Questions and answers on a small binder for a STAS/SEC14 domain

The target is the STAS/SEC14 domain-containing protein from Cesiribacter.

Target sequence: MSVLVAGEVLLQESYVEITYSSREKIIIARWKGFLTVEQTRRGCELMSKVIAEKGLSRHLSDHAELRILGREVQEYLVGTWFYEVERLGLRKIAVRVAADIFAKATVQKVNTEQQYGQLSITTFGSCDAAVKWLKQEEES
Starting binder, the first current lead: MSEEKAEEAVRAYQARKRELAREHRAARRAAAGSSPEVIARIDRRYRGERGFAFLDFLQRLNNN

Backbone model:
């Protein structure tokens, strides 16, 4: 059924589905609901292993069904995981949010790319736009 | 949730980013001539603050 993004399911939990697209060389996480730091760490540690094993530089984080990113989760991501994956060779993270939410943020239509050391993190209203950006060739 | 709330979230995030950029530049100026380790600590602090601002912005969009 998920023929639009063919890939290997690496983790399937009520709070996250992690797949690897060998065609696109993208690791994908679809987060759902209210994340605890333990759930986030489990998914992120798996992704770190895959990023290291396969030499991946691109990640898609789908937040369309995500409800809560609590402070404890934010602290883990900012203080630990972003540094870890940067060190492992990750360079681009596309964050997908729901299209209606993205459309409602209409004041700034300019590139929302954020730079965190060598990581570029950018937000999109669709998976298609996110994947297109992730596939762009990097100069550095 | 209304377009007004989403626009407010965007404006708040952009204002926070500008504020952090100003503070980061000021901190580096105040530390002019300091060791590379001091400068790196300042840069790491502001990278953290920008990360929090971004994730908080995403949270606000999702909770509109």
């Amino acid at each position: 059924m998920s023929v639009l993004v063919a890939g290997e399911v690496l983790l399937q939990e009520s709070y996250v589905e992690i797949t690897y697209s060998s065609r696109e060389k993208i690791i994908i996480a679809r987060w759902k609901g209210f994340l605890t730091v333990e759930q986030t760490r489990r998914g992120c540690e798996l992704m770190s292993k895959v990023i290291a094993e396969k030499g991946l530089s691109r990640h898609l984080s789908d937040h369309a069904e995500l409800r809560i990113l609590g402070r404890e989760v934010q602290e883990y991501l900012v203080g630990t995981w972003f540094y870890e994956v940067e060190r492992l060779g990750l360079r681009k993270i596309a964050v997908r949010v729901a299209a209606d939410i993205f459309a409602k943020a209409t004041v700034q239509k300019v590139n929302t790319e954020q730079q965190y050391g060598q990581l570029s993190i950018t937000t999109f209203g669709s998976c298609d736009a996110a994947v297109k950006w992730l596939k762009q060739e990097e100069e550095s | 949730m209304s377009e007004e709330k989403a626009e407010e979230a965007v404006r708040a995030y952009q204002a926070r980013k500008r504020e952090l950029a100003r503070e980061h530049r000021a901190a580096r100026r105040a530390a002019a001539g300091s060791s590379p380790e001091v400068i790196a600590r300042i840069d790491r602090r502001y990278r953290g603050e920008r990360g929090f601002a971004f994730l908080d912005f995403l949270q606000r969009l999702n909770n509109n």

All structures here are computed, and the changes in binding are a model's predictions, not laboratory observations.

What happens if two positions on the binder's second helix are edited together, R50M and L58N? The pair is computed to be strongly favorable, so both edits are carried forward. In the start, the backbone of R50 hydrogen-bonds to the target's Y116, and L58 rests against V95. Now M50 lies against Q114, while N58 touches V97 and hydrogen-bonds to T123. A polar side chain plausibly suits T123's hydroxyl, but the two edits came together, so their shares are unknown.

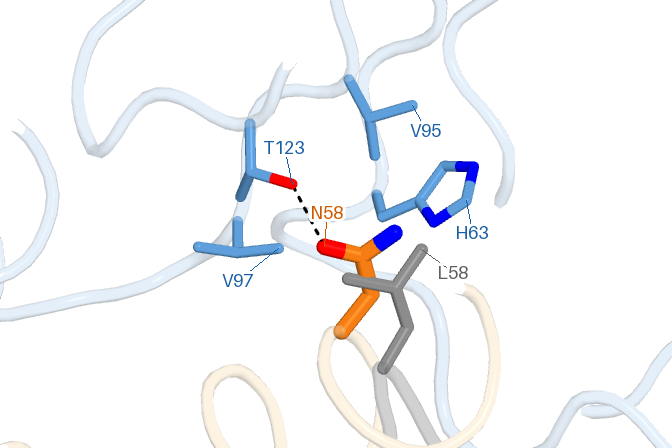
Close-up of L58N, with the old side chain gray, the new one orange and the target's H63, V95, V97 and T123 blue. Dashes in these pictures mark polar contacts in a single prediction; the description keeps to bonds found in a majority of the models.

Further along the same helix, how does the current lead take L55D with D56T? This design is computed to be strongly unfavorable, and neither edit is kept. L55 had been lying against the target's Q74 and L77, with D56 only grazing Q74. After the edits, the model finds no dependable placement for either residue. A likely reason is that a charged aspartate is a poor replacement for a leucine resting on L77.

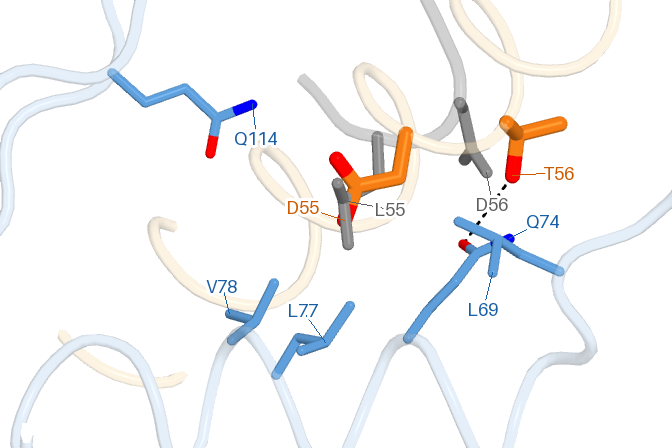
Close-up of L55D and D56T, with the target's L69, Q74, L77, V78 and Q114.

Can the second helix carry a large aromatic, N58W, alongside R44V? The combination is computed to be unfavorable, and the lead stands. W58 actually gains neighbors, reaching V97, I101, F102, A105, T112 and T123, and it keeps a hydrogen bond to T123. But the binder shifts, Y13 loses its hydrogen bond to Q114, and V44 gives up R44's bond to the backbone of G79. The bulk of tryptophan may force that shift, so that more contact at one position costs contact at others.

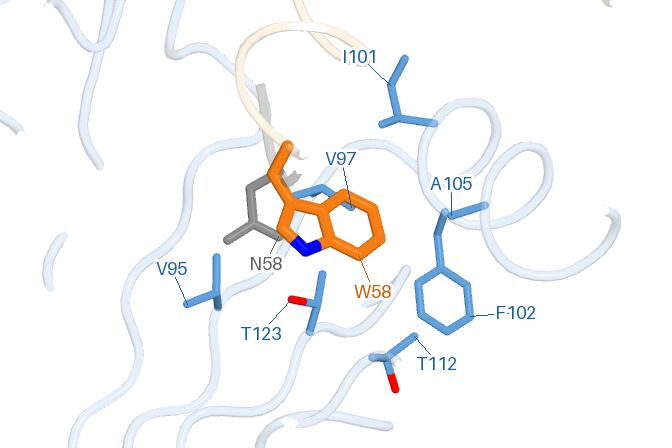
Close-up of N58W, with the target's V95, V97, I101, F102, A105, T112 and T123.

What if F54 becomes small and N62 becomes large, as F54S and N62Y, both on the second helix? The result is computed to be strongly unfavorable, so both edits are dropped. In the lead, F54 packs against V95 and I121, while the side chain of N62 hydrogen-bonds to the backbone of H63, L66 and A98. The model cannot place either new residue with confidence. Small, polar serine probably cannot replace phenylalanine's nonpolar surface, though N62Y may share the blame.

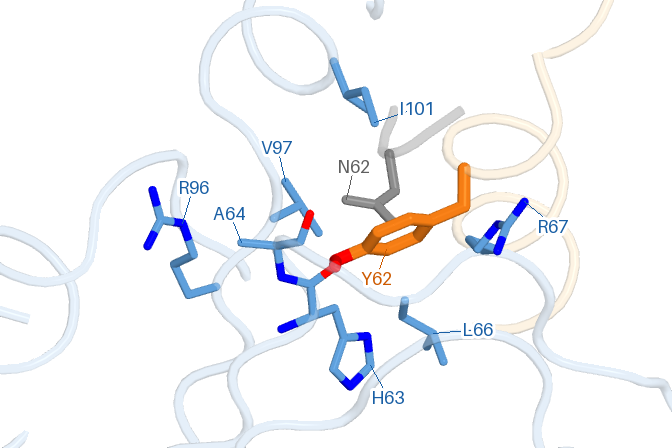
Close-up of N62Y, with the target's H63, A64, L66, R67, R96, V97 and I101.

Does it matter if V10 on the first helix grows slightly and R44 on the second is cut short, as V10I and R44A? The change is computed to be neither favorable nor unfavorable, and the lead is unchanged. V10 had rested on V110, whereas I10 only brushes V107 and N111. A44 loses the hydrogen bond to the backbone of G79 and most of the contact with Y83. Since these losses cost little overall, neither old contact looks essential, although one edit could be masking the other.

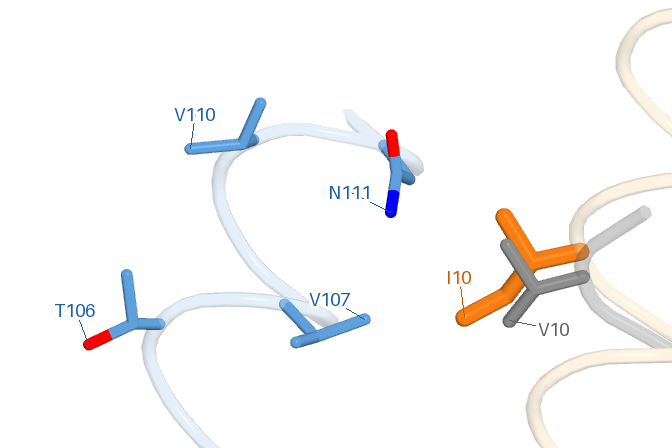
Close-up of V10I, with the target's T106, V107, V110 and N111.

How does the lead respond to an acid near the end of the second helix, L61E, paired with E3D on the first? This design is computed to be strongly unfavorable, and it is set aside. L61 had been against V97, but E61 has no lasting contact with the target. E3 had none in the lead, and D3 merely grazes A103. Contacts made by Y13, F57 and Q59 disappear too. Placing a charge where leucine met a valine is the likelier problem.

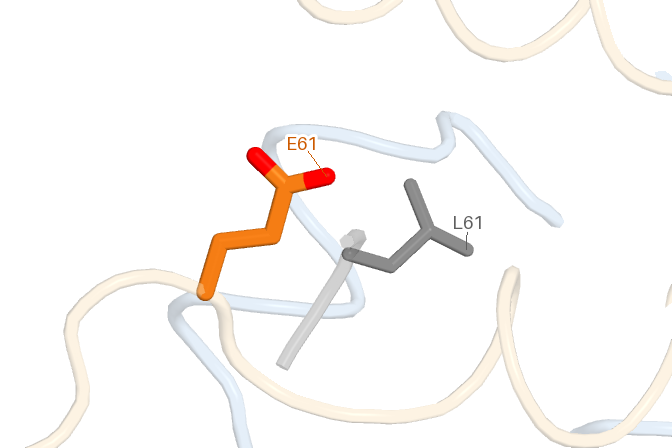
Close-up of L61E, with the old binder laid onto the new pose and no target residue close enough to be drawn.

Would a flexible nonpolar residue serve in place of an aromatic one, F52M, if N62V is made at the same time? The pair is computed to be strongly unfavorable, and the lead stays. M52 still covers Q74, E75 and V78, and adds R71, so its contacts do not account for the drop. V62 is more telling: it rests on R67 but cannot make the side-chain hydrogen bonds that N62 made to the backbone of H63, L66 and A98. Losing that polar group is the more plausible cause.

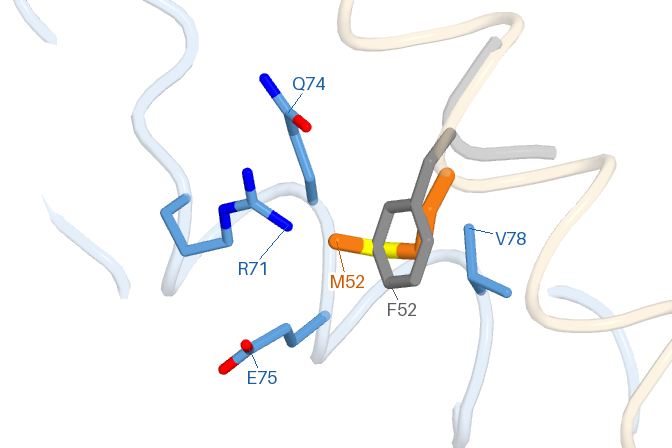
Close-up of F52M, with the target's R71, Q74, E75 and V78.

What follows from giving the second helix a longer polar residue at G51Q and an aromatic at L61Y? The outcome is computed to be strongly unfavorable, and neither edit is kept. The backbone of G51 had hydrogen-bonded to Y116, and L61 had touched V97. In the new model the binder sits differently: Q51 bonds to T123 instead, and Y61 finds no steady partner. Glutamine's size may be too much where glycine had fitted, but L61Y could equally be responsible.

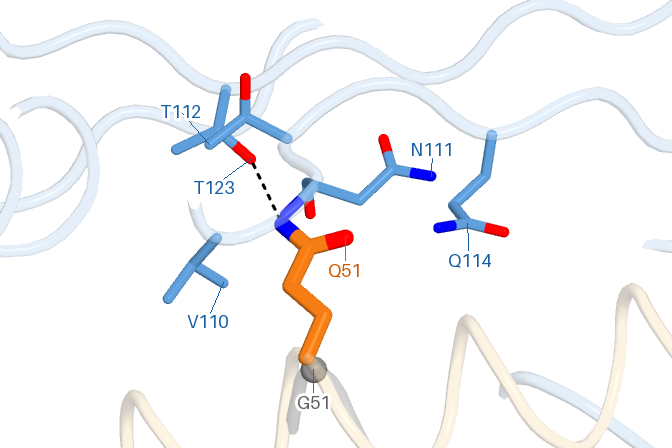
Close-up of G51Q, with the old binder laid onto the new pose and the target's V110, N111, T112, Q114 and T123.

Is the exact shape of a nonpolar side chain important in R44L with L55I? The pair is computed to be about neutral, so the lead does not change. I55 rests on Q74 and L77 just as L55 did. L44 still packs on Y83, though the hydrogen bond from R44 to the backbone of G79 is gone. Isoleucine and leucine are alike in size and greasiness, which may be why position 55 accepts the swap.

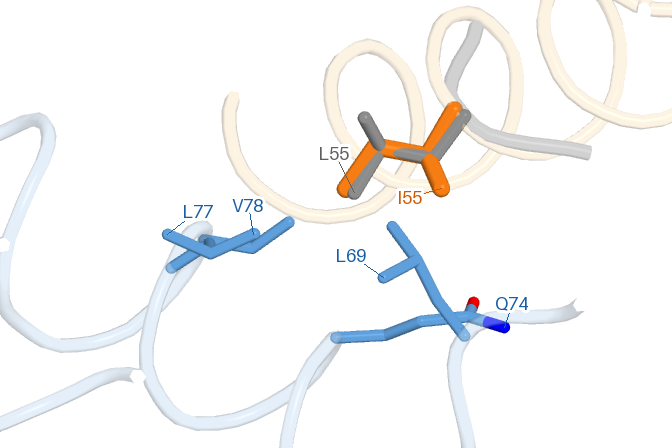
Close-up of L55I, with the target's L69, Q74, L77 and V78.

What does the second helix lose if its arginine turns nonpolar, R47I, while N58L is also made? The design is computed to be strongly unfavorable, and the lead remains. R47 had formed a salt bridge with E86, hydrogen-bonded to the backbone of Y116 and packed on Y83 and Y116. I47 keeps only the packing on Y116. L58, meanwhile, makes marginal contact with V95, V97 and T123, and the binder shifts. Isoleucine has no charge to offer E86, a plausible part of the loss.

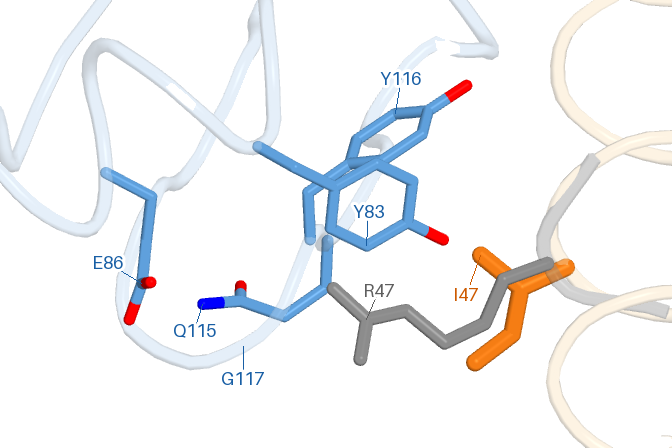
Close-up of R47I, with the target's Y83, E86, Q115, Y116 and G117.

Can F54G be tolerated if L61F supplies an aromatic ring further along the helix? The combination is computed to be strongly unfavorable, and both edits are rejected. F54's packing on V95 and I121 shrinks to a light touch on V110 from G54. F61 does not make up for it, since it only brushes K104 where L61 had met V97, and the binder settles in a different pose. Glycine has no side chain to fill the space phenylalanine held, which probably contributes.

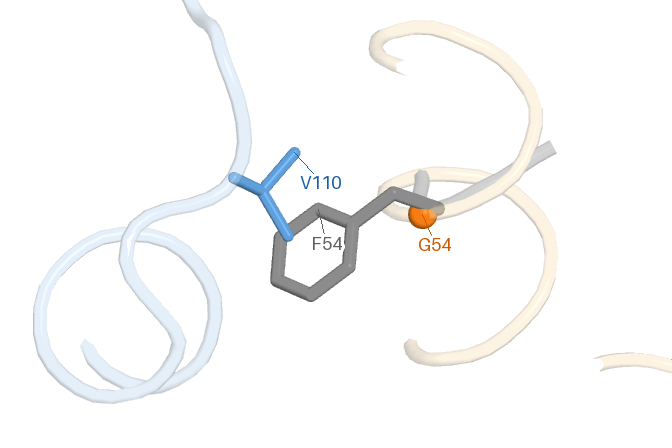
Close-up of F54G, with the old binder laid onto the new pose and the target's V110.

What if the second helix receives a positive charge at F52R, together with R44H? The pair is computed to be unfavorable, and the lead holds. F52 had packed on Q74, E75 and V78. R52 keeps only V78 and lies near the target's R71, which carries the same charge. H44 still rests on Y83 but drops the bond to the backbone of G79. Repulsion between the two arginines is a reasonable suspect.

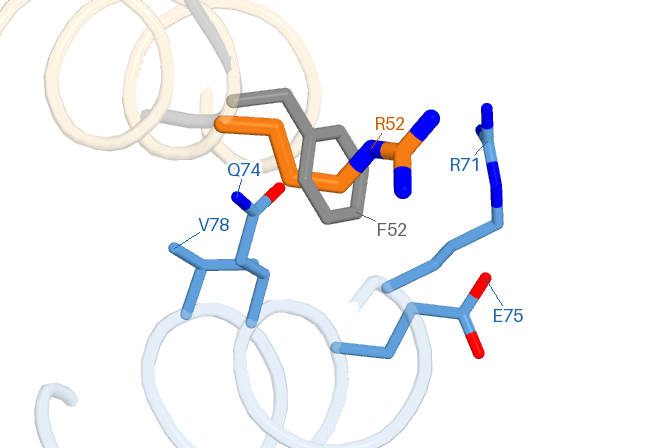
Close-up of F52R, with the target's R71, Q74, E75 and V78.

How do two glycines on the second helix fare when both gain side chains, G48D and G51A? The pair is computed to be favorable, so D48 and A51 join the current lead. G48 had barely met V78, while D48 packs on it and hydrogen-bonds to Y83. A51 trades the backbone hydrogen bond of G51 to Y116 for packing on V78, F82 and Y116. Alanine may add nonpolar contact without much bulk, but the two contributions cannot be separated.

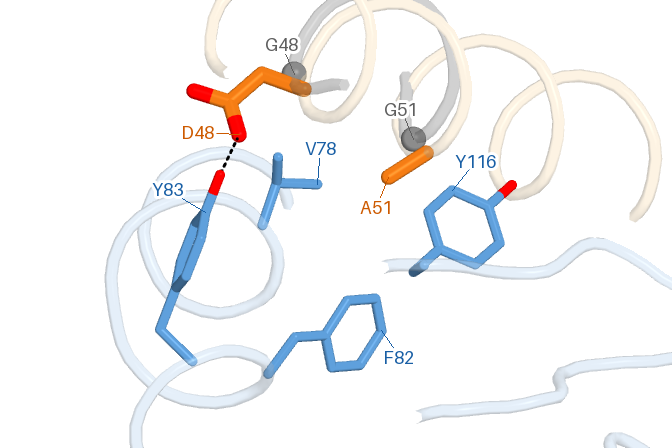
Close-up of G51A and G48D, with the target's V78, F82, Y83 and Y116.

Now four edits on the second helix: what do M50R, A51I, D56Q and N58L do together? They are computed to be unfavorable, and none is kept. I51 touches the same V78, F82 and Y116 as A51 did, so its contacts explain nothing. R50 only grazes Y116, where M50 had packed and made a backbone hydrogen bond. Q56 skims Q74, L58 loses the bond to T123, and F54 no longer packs on V95 or I121. Charged arginine may be less at ease than methionine beside Y116, but four edits blur the cause.

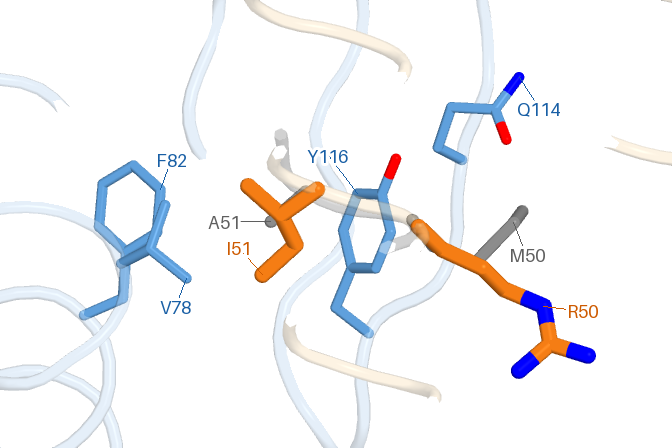
Close-up of A51I and M50R, with the target's V78, F82, Q114 and Y116.

Can an aromatic on the first helix, V10F, offset the loss of one on the second, F54I? This exchange is computed to be strongly unfavorable, and the lead is unchanged. F10 rests on V110 but no longer on V107. I54 moves from V95, I121 and T122 to T112 and Q114. The binder also shifts, breaking the salt bridge between R47 and E86. Isoleucine is nonpolar but lacks the broad ring of F54, which may matter here.

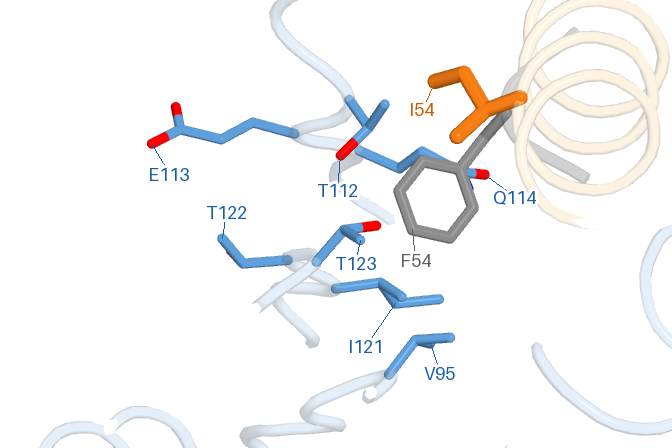
Close-up of F54I, with the target's V95, T112, E113, Q114, I121, T122 and T123.

What do four reductions, Y13H on the first helix, Q59N and L61G on the second, and N63G in the tail, add up to? Together they are computed to be roughly neutral, so the lead stays. H13 loses the hydrogen bond Y13 made to Q114, and G61 only grazes the area where L61 packed on F102. N59 still packs on L69 and bonds to its backbone, perhaps because asparagine keeps glutamine's amide group. The contacts do not show why the other losses cost so little; gains elsewhere may offset them.

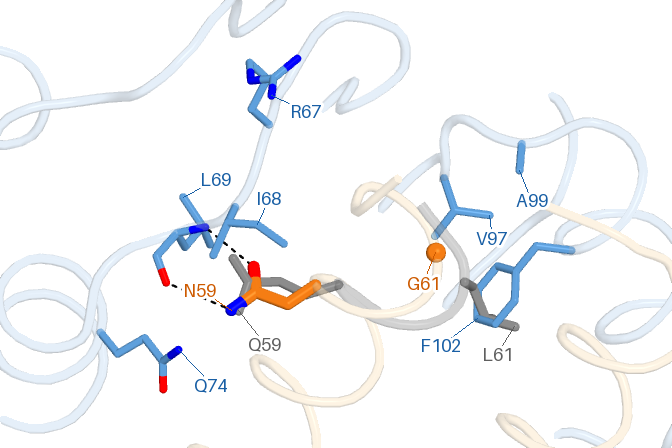
Close-up of Q59N and L61G, with the target's R67, I68, L69, Q74, V97, A99 and F102.

What if the second helix becomes more polar on its nonpolar face, with F57Y and L61D? The pair is computed to be unfavorable, and neither edit is adopted. F57 had packed on T112, but Y57 barely meets V110. L61 had rested on F102, and D61 has no steady contact. N62 also loses its bond to the backbone of H63. An acidic group is a poor match for phenylalanine, a likely though unproven reason.

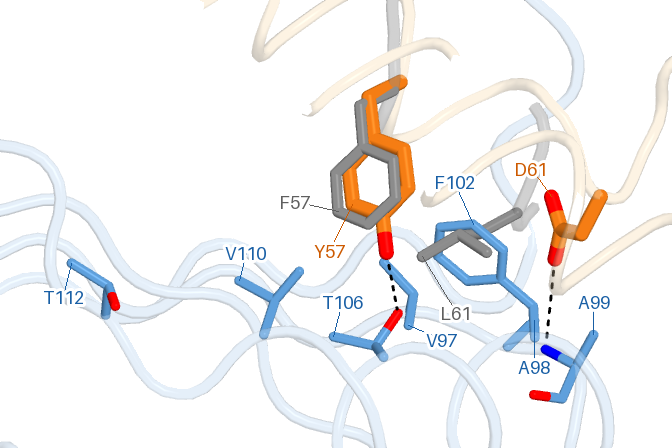
Close-up of L61D and F57Y, with the target's V97, A98, A99, F102, T106, V110 and T112.

How does the lead respond to E7Q and Y13W on the first helix with D56E and N58L on the second? The set is computed to be favorable, and all four edits are carried forward. W13 packs on Q114, replacing Y13's hydrogen bond with broader aromatic contact. E56 hydrogen-bonds to Q74, which D56 had not steadily reached, perhaps because glutamate is longer. L58 gives up T123 and V97 for V95, and Q7 merely skims K104 and V107. Which edit matters most is not resolved.

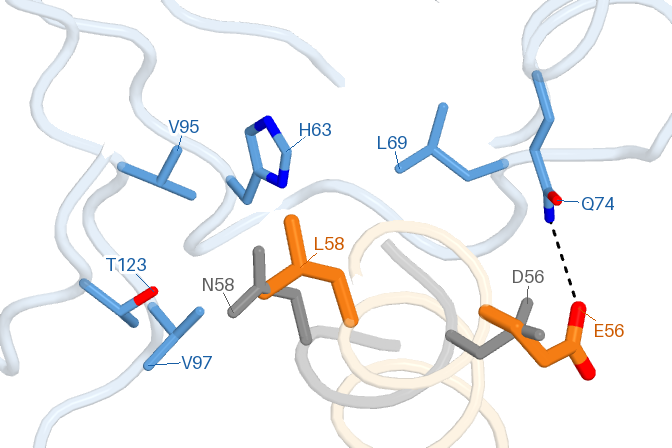
Close-up of N58L and D56E, with the target's H63, L69, Q74, V95, V97 and T123.

This last lead is the overall best, computed to be strongly favorable relative to the start. It differs by E7Q, Y13W, G48D, R50M, G51A and D56E; position 58 went from leucine to asparagine and back.

Final binder: MSEEKAQEAVRAWQARKRELAREHRAARRAAAGSSPEVIARIDRRYRDEMAFAFLEFLQRLNNN

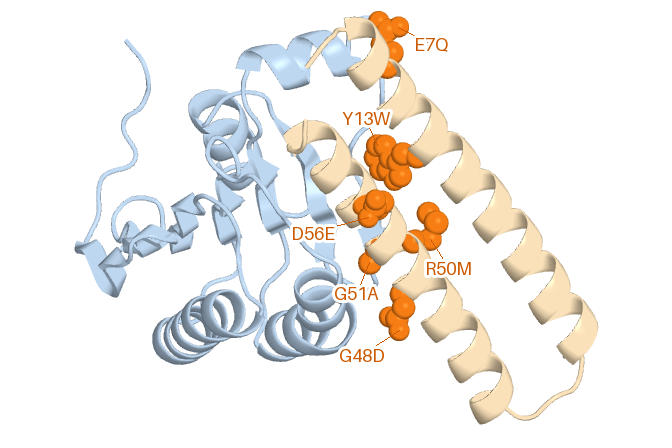
The whole final complex, target pale blue and binder pale orange, with the side chains that differ from the start as orange spheres.

What, then, does this target want from a binder? Every design changed at least two residues, so these lessons are leanings in the predictions, not isolated effects. They favor a second helix with a nonpolar face: F54 against V95 and I121, where serine, glycine and isoleucine all accompanied large losses; F52 against Q74, E75 and V78, where arginine meets R71; and L55 against Q74 and L77, where isoleucine also serves but aspartate appears not to. L61 is best left nonpolar and not acidic, though glycine passed in one neutral set and aromatics came with large losses.

Around that face, the predictions favor particular polar partners: R47 for E86, D48 for Y83, E56 for Q74, and Q59 or asparagine for the backbone of L69. N62 looks worth keeping, since both replacements came with large losses. Position 51 seems to prefer small alanine, and position 50 methionine over arginine. Position 44 is forgiving, while position 58 depends on its surroundings: leucine appears in both better and worse designs. On the first helix, W13 suits Q114 in the best design, and V10 accepts isoleucine more readily than phenylalanine. Above all, avoid charge on the nonpolar face and bulk that shifts the binder, because added contact at one position does not ensure a better predicted whole.